A phenylalanine, with a tryptophan beside it on the same helix, marks a largely nonpolar site on the phage gp6-like head-tail connector protein from Arsenophonus. The binder is a 66-residue minibinder that meets this target with two helices. All structures and binding outcomes here are computed predictions, not measurements.

Target sequence: MLPTLDDLHLKCRIDTDEEDALLLMYLAAAKEKVENYLNRSLSESKKQTQNATQLVITPLIKQALILAVGFWYDTRELKKIPLDFTKY

Starting binder: QNEKEEKKKKKKKLVKKYQEEIKEFKKEVIKEIEEEDDEDEKEELIRAAAAVVAFLKDMMEEFKNN

Modelled complex:
């Protein structure tokens, strides 16, 4: 039960779909980070036959993924100087 | 100058916000571990929790230092 775009929209307080690609990129990065820390692959499970190394995404893992995406989204503007076009 | 100061204030507020969210997440994880009666499932929860919390803490430290 991977976070959905609706989950991410709610966490980030986003009203539009314009940043969905960015949100999904953050989600993929968060999933990979969690998998690396677990040293295991994560699966969504409902129809998947688990192999011995996969871990089914729990509600707590889902919550952590949402938190990480929200964090990266909220902080992305603080790592960049706004593209202030002084050419005007 | 005002823009830089406002960004620093926002950065501090977000660090504090997310530190509190991670703290609450850790409380929920501990509660779930304590409520699990199956020793094998409890051990799995402990290992998963440790990994996820470590990730979240490292994520925060990277932001604070950059």
């Amino acid at each position: 039960m991977l976070p959905t775009l609706d989950d991410l929209h709610l966490k980030c307080r986003i009203d539009t779909d314009e940043e969905d690609a960015l949100l999904l990129m953050y989600l993929a990065a968060a999933k990979e980070k969690v998998e690396n820390y677990l040293n295991r692959s994560l699966s969504e499970s409902k129809k998947q036959t688990q192999n011995a190394t996969q871990l089914v995404i729990t509600p707590l893992i889902k919550q952590a993924l949402i938190l990480a995406v929200g964090f990266w989204y909220d902080t992305r503007e603080l790592k960049k100087i706004p593209l202030d076009f002084t050419k005007y | 100058q005002n823009e830089k100061e406002e960004k620093k204030k926002k950065k501090k507020k977000l660090v504090k916000k997310y530190q509190e969210e991670i703290k609450e997440f850790k409380k929920e994880v501990i509660k779930e571990i304590e409520e699990e009666d199956d020793e094998d499932e409890k051990e799995e929860l402990i290992r998963a929790a440790a990994a996820v919390v470590a990730f979240l803490k490292d994520m925060m430290e990277e932001f604070k230092n950059n």

Each variant is made from, and compared with, the incumbent, the best design so far. Residues belong to the binder unless marked as the target's.

Is E21S/F25I/E44A better, worse or a tie? Glu21 and Glu44 form salt bridges with target Lys11 and Arg40, while Phe25 rests on target Leu60, Gln63 and Ala64. Worse, by prediction. Both bridges vanish, Ser21 touches target Leu67, and Ile25 keeps only target Gln63. Lost charge pairing and thinner packing may both contribute.

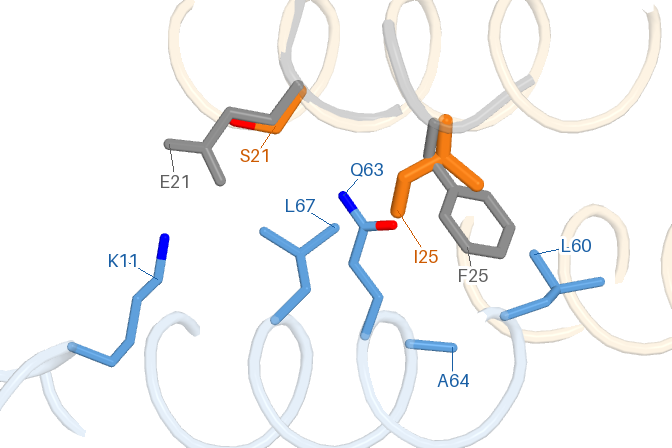
F25I and E21S near target Lys11, Leu60 and Gln63, with old side chains gray, new ones orange and target residues blue. Throughout, dashed lines are the polar contacts of just the one model drawn; the text counts only contacts that most of the models share.

Would K10S/L14D tighten or loosen the grip, given that Lys10 touches target Leu78 and Leu14 lies against target Asp74 and Thr75? Loosen it, in the model. Ser10 only grazes target Leu78, and Asp14 keeps just target Thr75, perhaps repelled by target Asp74.

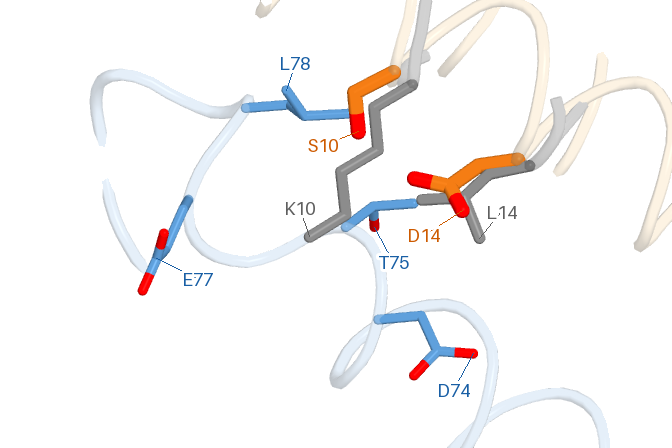
L14D and K10S with target Asp74, Thr75 and Leu78.

Is L14W/A51W/F63Y affinity-enhancing, affinity-reducing or neutral? Leu14 meets target Asp74 and Thr75, Ala51 target Tyr37 and Leu38, and Phe63 target Phe71, Thr75 and Leu78. Strongly affinity-reducing, as computed. The binder cannot be placed reliably, so crowding by the bulky tryptophans is only a guess.

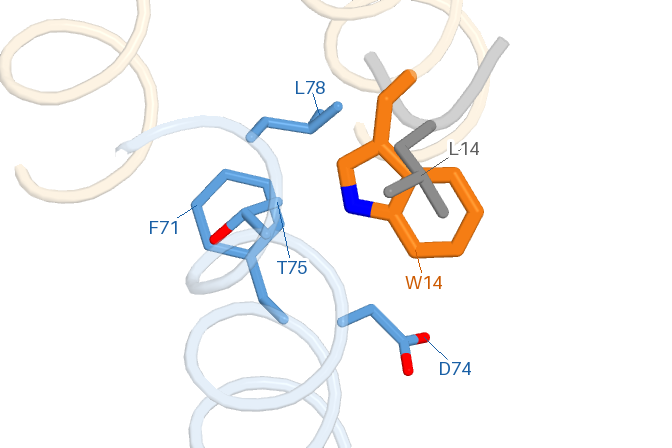
L14W with target Phe71, Asp74, Thr75 and Leu78.

Is K10T/K11Y/E32V better, worse or the same as the incumbent? Both lysines touch target Leu78, and Glu32 touches target Leu60. About the same, by prediction. Each replacement keeps its partner, suggesting that these outer positions accept varied chemistry.

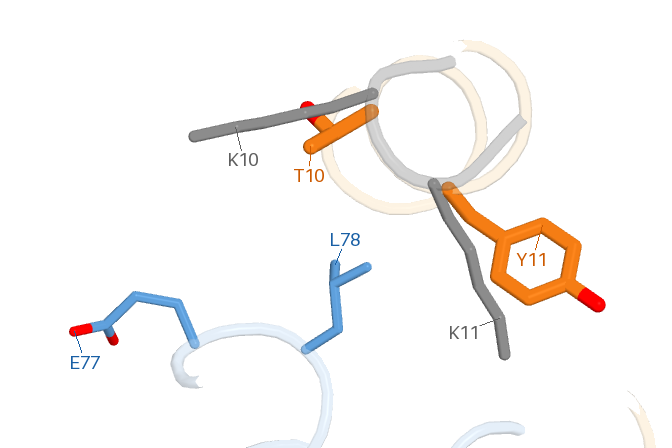
K10T and K11Y with target Glu77 and Leu78.

Does Y18E/E21K/L56E cost any binding? Tyr18 lies against target Leu67, Gly70, Phe71 and Asp74, hydrogen-bonding to the aspartate and the glycine and phenylalanine backbones. Glu21 pairs with target Lys11, and Leu56 grazes target Ala64 and Leu67. Yes, much predicted binding is lost. No dependable arrangement emerges; burying charges against a nonpolar surface is a plausible cause.

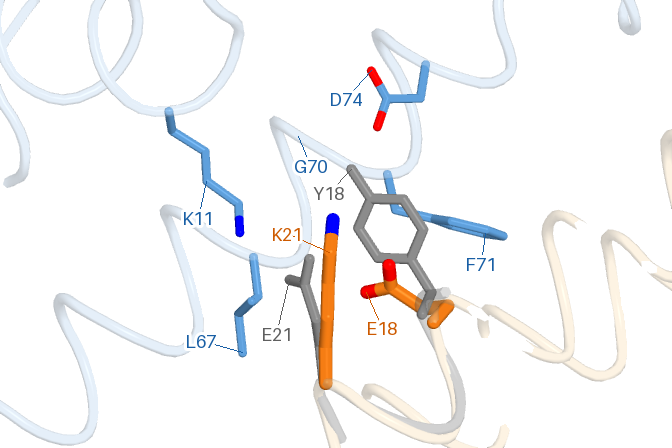
Y18E and E21K with target Lys11, Leu67, Phe71 and Asp74.

Does L14K/E21K/M60Y bind more tightly than the incumbent, where Leu14 touches target Asp74 and Thr75, Glu21 pairs with target Lys11, and Met60 meets target Phe71? No, predicted binding is weaker. Lys14 adds target Leu78 and a hydrogen bond to the backbone of target Asp74, but Lys21 loses the salt bridge and Tyr60 scarcely reaches target Phe71. Those losses may outweigh the gains.

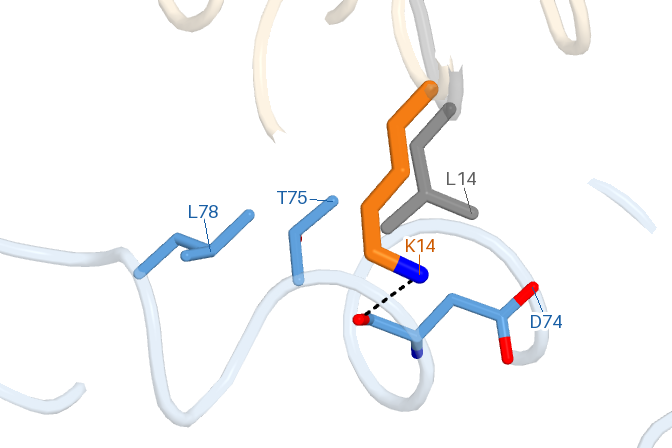
L14K with target Asp74, Thr75 and Leu78.

Does I22E/D58I rate as better, worse or a tie? Ile22 touches target Leu67, and Asp58 leans on and hydrogen-bonds to target Tyr37. Far worse, in the model. Neither replacement holds a steady contact, and Tyr18 and Phe25 lose some packing, suggesting that both helices sit less snugly.

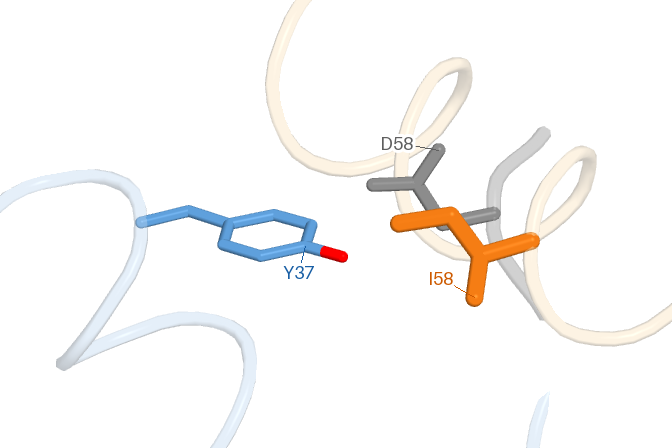
D58I with target Tyr37.

Would K11Y/L14M/D58F tighten or loosen the hold? Lys11 touches target Leu78, Leu14 meets target Asp74 and Thr75, and Asp58 hydrogen-bonds to target Tyr37. Loosen it, as computed. Met14 keeps its partners, but Tyr11 and Phe58 only brush theirs. The missing hydrogen bond is a plausible contributor.

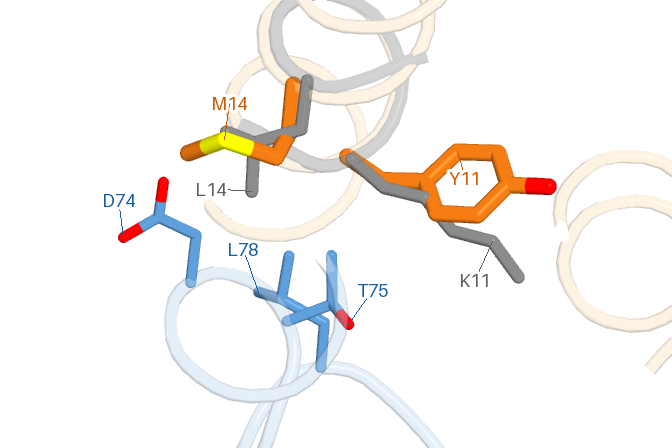
L14M and K11Y with target Asp74, Thr75 and Leu78.

Does L14K/E32D/M60L enhance affinity, reduce it or leave it alone? Leu14 contacts target Asp74 and Thr75, Glu32 target Leu60, and Met60 target Phe71. The predicted effect is roughly neutral. Lys14 gains a salt bridge with target Asp74, binder Leu60 keeps target Phe71, and Asp32 loses contact. These changes may cancel or matter little.

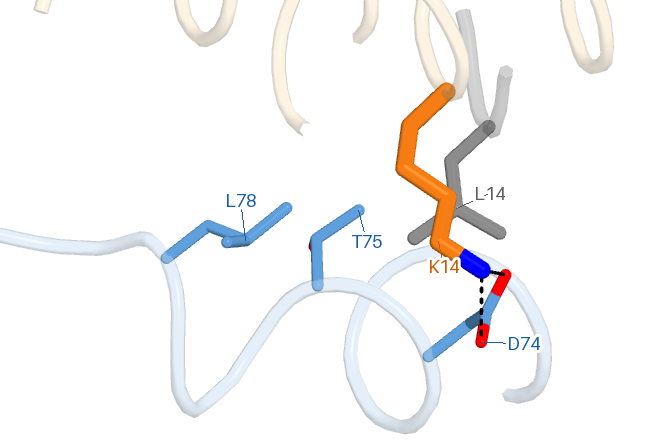
L14K with target Asp74, Thr75 and Leu78.

How does Y18H/F55N/L56V compare with the incumbent? Tyr18 spans target Leu67, Gly70, Phe71 and Asp74; Phe55 nestles among target Lys33, Val34, Tyr37, Ala68 and Trp72; Leu56 grazes target Ala64 and Leu67. Far worse, by prediction. His18 keeps only target Phe71 and Asp74, Asn55 only target Lys33, and Val56 nothing steady. Smaller side chains probably leave the nonpolar center underfilled.

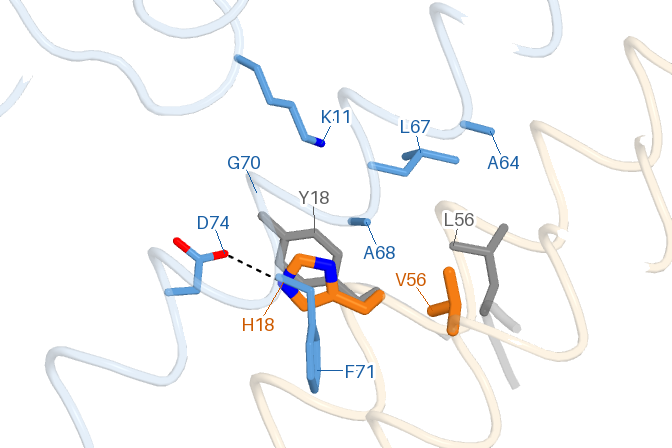
Y18H and L56V with target Ala64, Leu67, Phe71 and Asp74.

Is there a cost to M59Q/F63L? Met59 fits against target Ala68, Phe71 and Trp72, and Phe63 against target Phe71, Thr75 and Leu78. Yes, modelled binding falls sharply. Gln59 hydrogen-bonds to target Trp72 but loses target Ala68, while Leu63 loses target Leu78. The new bond apparently cannot replace the nonpolar packing.

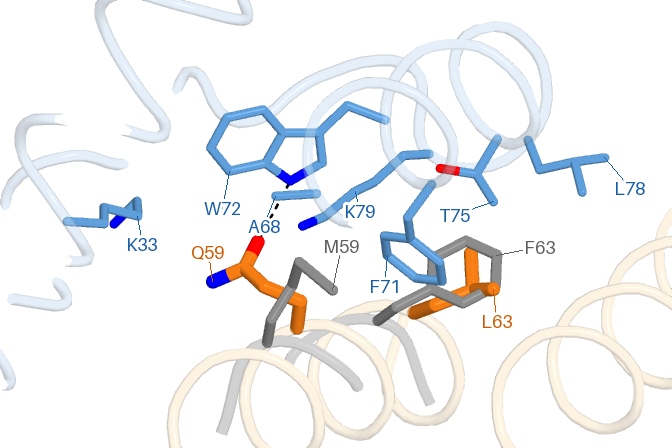
M59Q and F63L with target Ala68, Phe71, Trp72 and Leu78.

Does F25Y/E44K/F63Y bind more tightly? Phe25 covers target Leu60, Gln63 and Ala64, Glu44 pairs with target Arg40, and Phe63 covers target Phe71, Thr75 and Leu78. No, predicted binding is essentially unchanged. Tyr25 adds a hydrogen bond to the backbone of target Leu60, Lys44 loses the bridge, and Tyr63 loses target Leu78. Keeping both rings probably preserves enough packing.

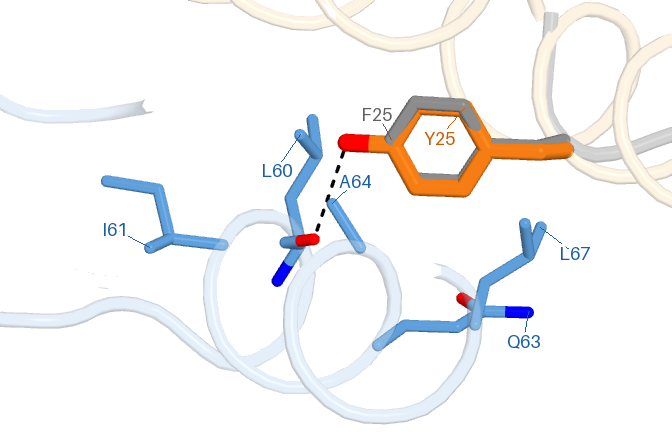
F25Y with target Leu60, Gln63 and Ala64.

Is Y18F/D38E better, worse or a tie? Tyr18 touches target Leu67 and hydrogen-bonds with target Gly70, Phe71 and Asp74, while Asp38, in a loop, has no steady partner. Better, by prediction, and it becomes the incumbent. Phe18 rests on target Leu67 and Phe71 without the hydrogen bonds, Glu21 and Phe25 gain target Leu67, and Glu38 stays unengaged. A wholly nonpolar ring may suit this patch, though neither mutation is tested alone.

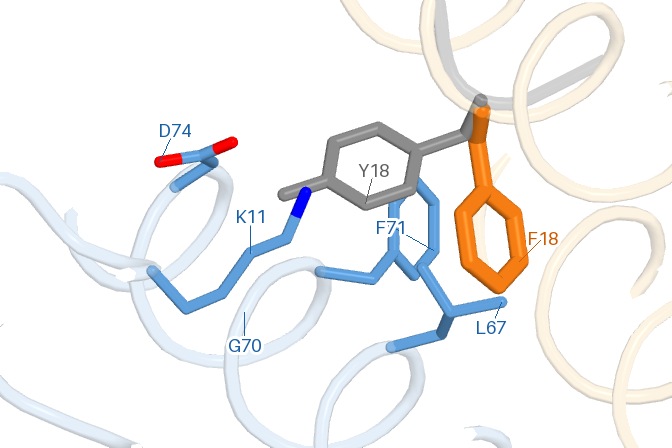
Y18F with target Leu67, Gly70, Phe71 and Asp74.

Would E21Q/D58I tighten or loosen the grip? Glu21 pairs with target Lys11 and touches target Leu67, and Asp58 hydrogen-bonds to target Tyr37. Loosen it, in the model. Both replacements keep their packing but lose the salt bridge or hydrogen bond, suggesting that at least one of these polar links matters.

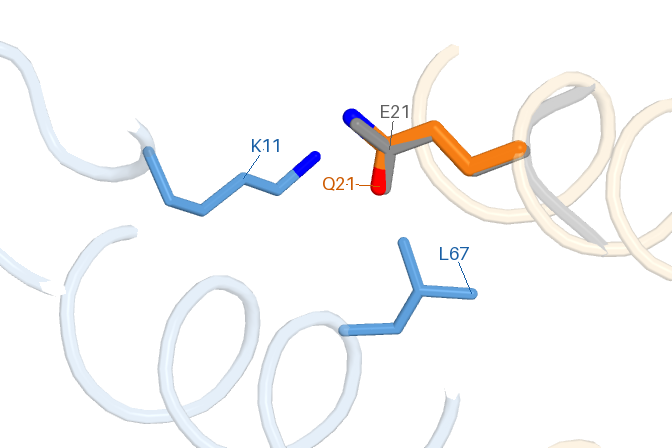
E21Q with target Lys11 and Leu67.

Is L14Y/E44L affinity-enhancing, affinity-reducing or neutral? Leu14 meets target Asp74 and Thr75, and Glu44 pairs with target Arg40. About neutral, as computed. Tyr14 adds target Leu78, and Leu44 trades the bridge for contact with target Thr53, so that bridge looks dispensable.

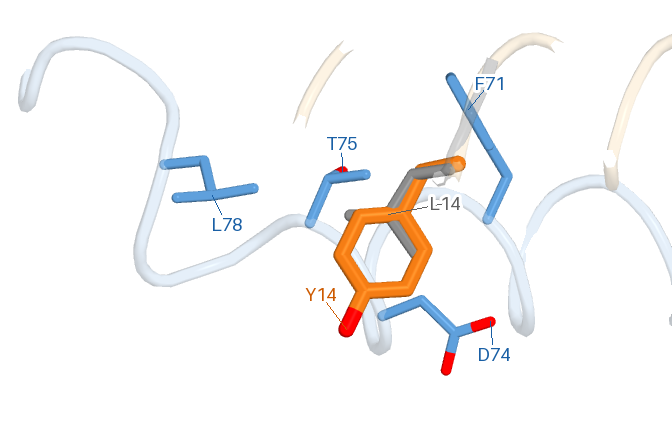
L14Y with target Asp74, Thr75 and Leu78.

Is K10L/A48I/V52L better, worse or the same? Lys10 touches target Leu78, Ala48 just brushes target Leu38, and Val52 meets target Ala64. Better, by prediction, and it becomes the incumbent. Leu10 keeps its partner, Ile48 reaches target Leu38, Leu55 and Ile61, and Leu52 target Val34, Ile61 and Ala64. Larger side chains probably fill spare nonpolar space, though no single mutation can take the credit.

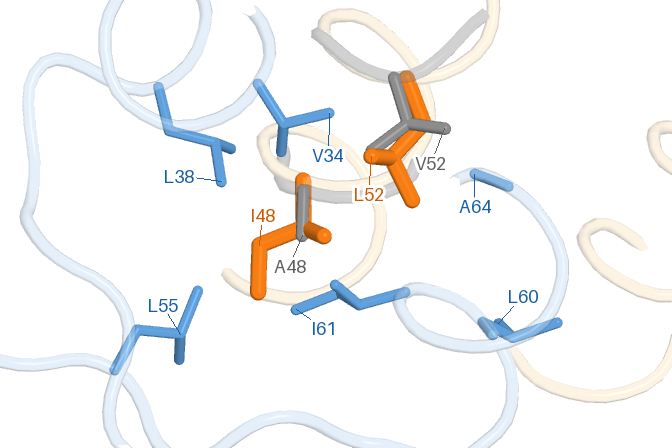
V52L and A48I with target Val34, Leu38, Leu55, Ile61 and Ala64.

Does K23R/I30E/A54K cost anything? Lys23 and Ile30 have no steady target partner, and Ala54 touches target Tyr37. No, predicted binding holds about level, and the incumbent stays. Lys54 still touches the tyrosine and the other two remain unengaged, which likely explains the tie.

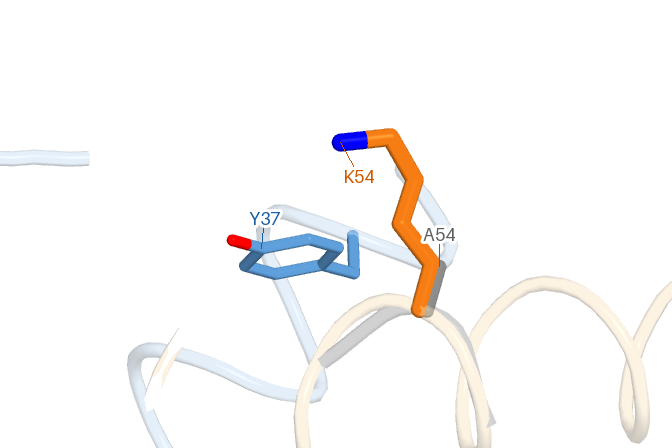
A54K with target Tyr37.

The best design overall carries K10L/Y18F/D38E/A48I/V52L and is predicted to bind better than the start, with a confidently modelled interface.

Final binder: QNEKEEKKKLKKKLVKKFQEEIKEFKKEVIKEIEEEDEEDEKEELIRIAAALVAFLKDMMEEFKNN

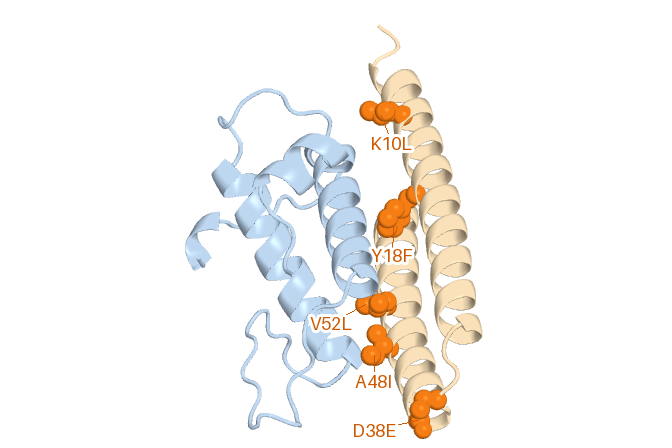
The final complex, with the target pale blue, the binder pale orange and side chains that differ from the start as orange spheres.

What does this target want from a binder? The predictions favor a well-filled nonpolar center: Phe18, Met59 and Phe63 around target Phe71, Phe55 against target Val34 and Tyr37, an aromatic ring at position 25, and larger aliphatic side chains at 48 and 52 reaching target Ile61. They also favor keeping Glu21 for target Lys11 and Asp58 for target Tyr37. Binder positions 10, 11, 14, 32, 44 and 54 tolerate some change.

They disfavor charged or small polar residues in the center, tryptophans at 14 and 51 together, and probably an acid facing target Asp74. Extra hydrogen bonds do not reliably improve predicted binding. Since every variant combines mutations, each of these preferences remains an inference.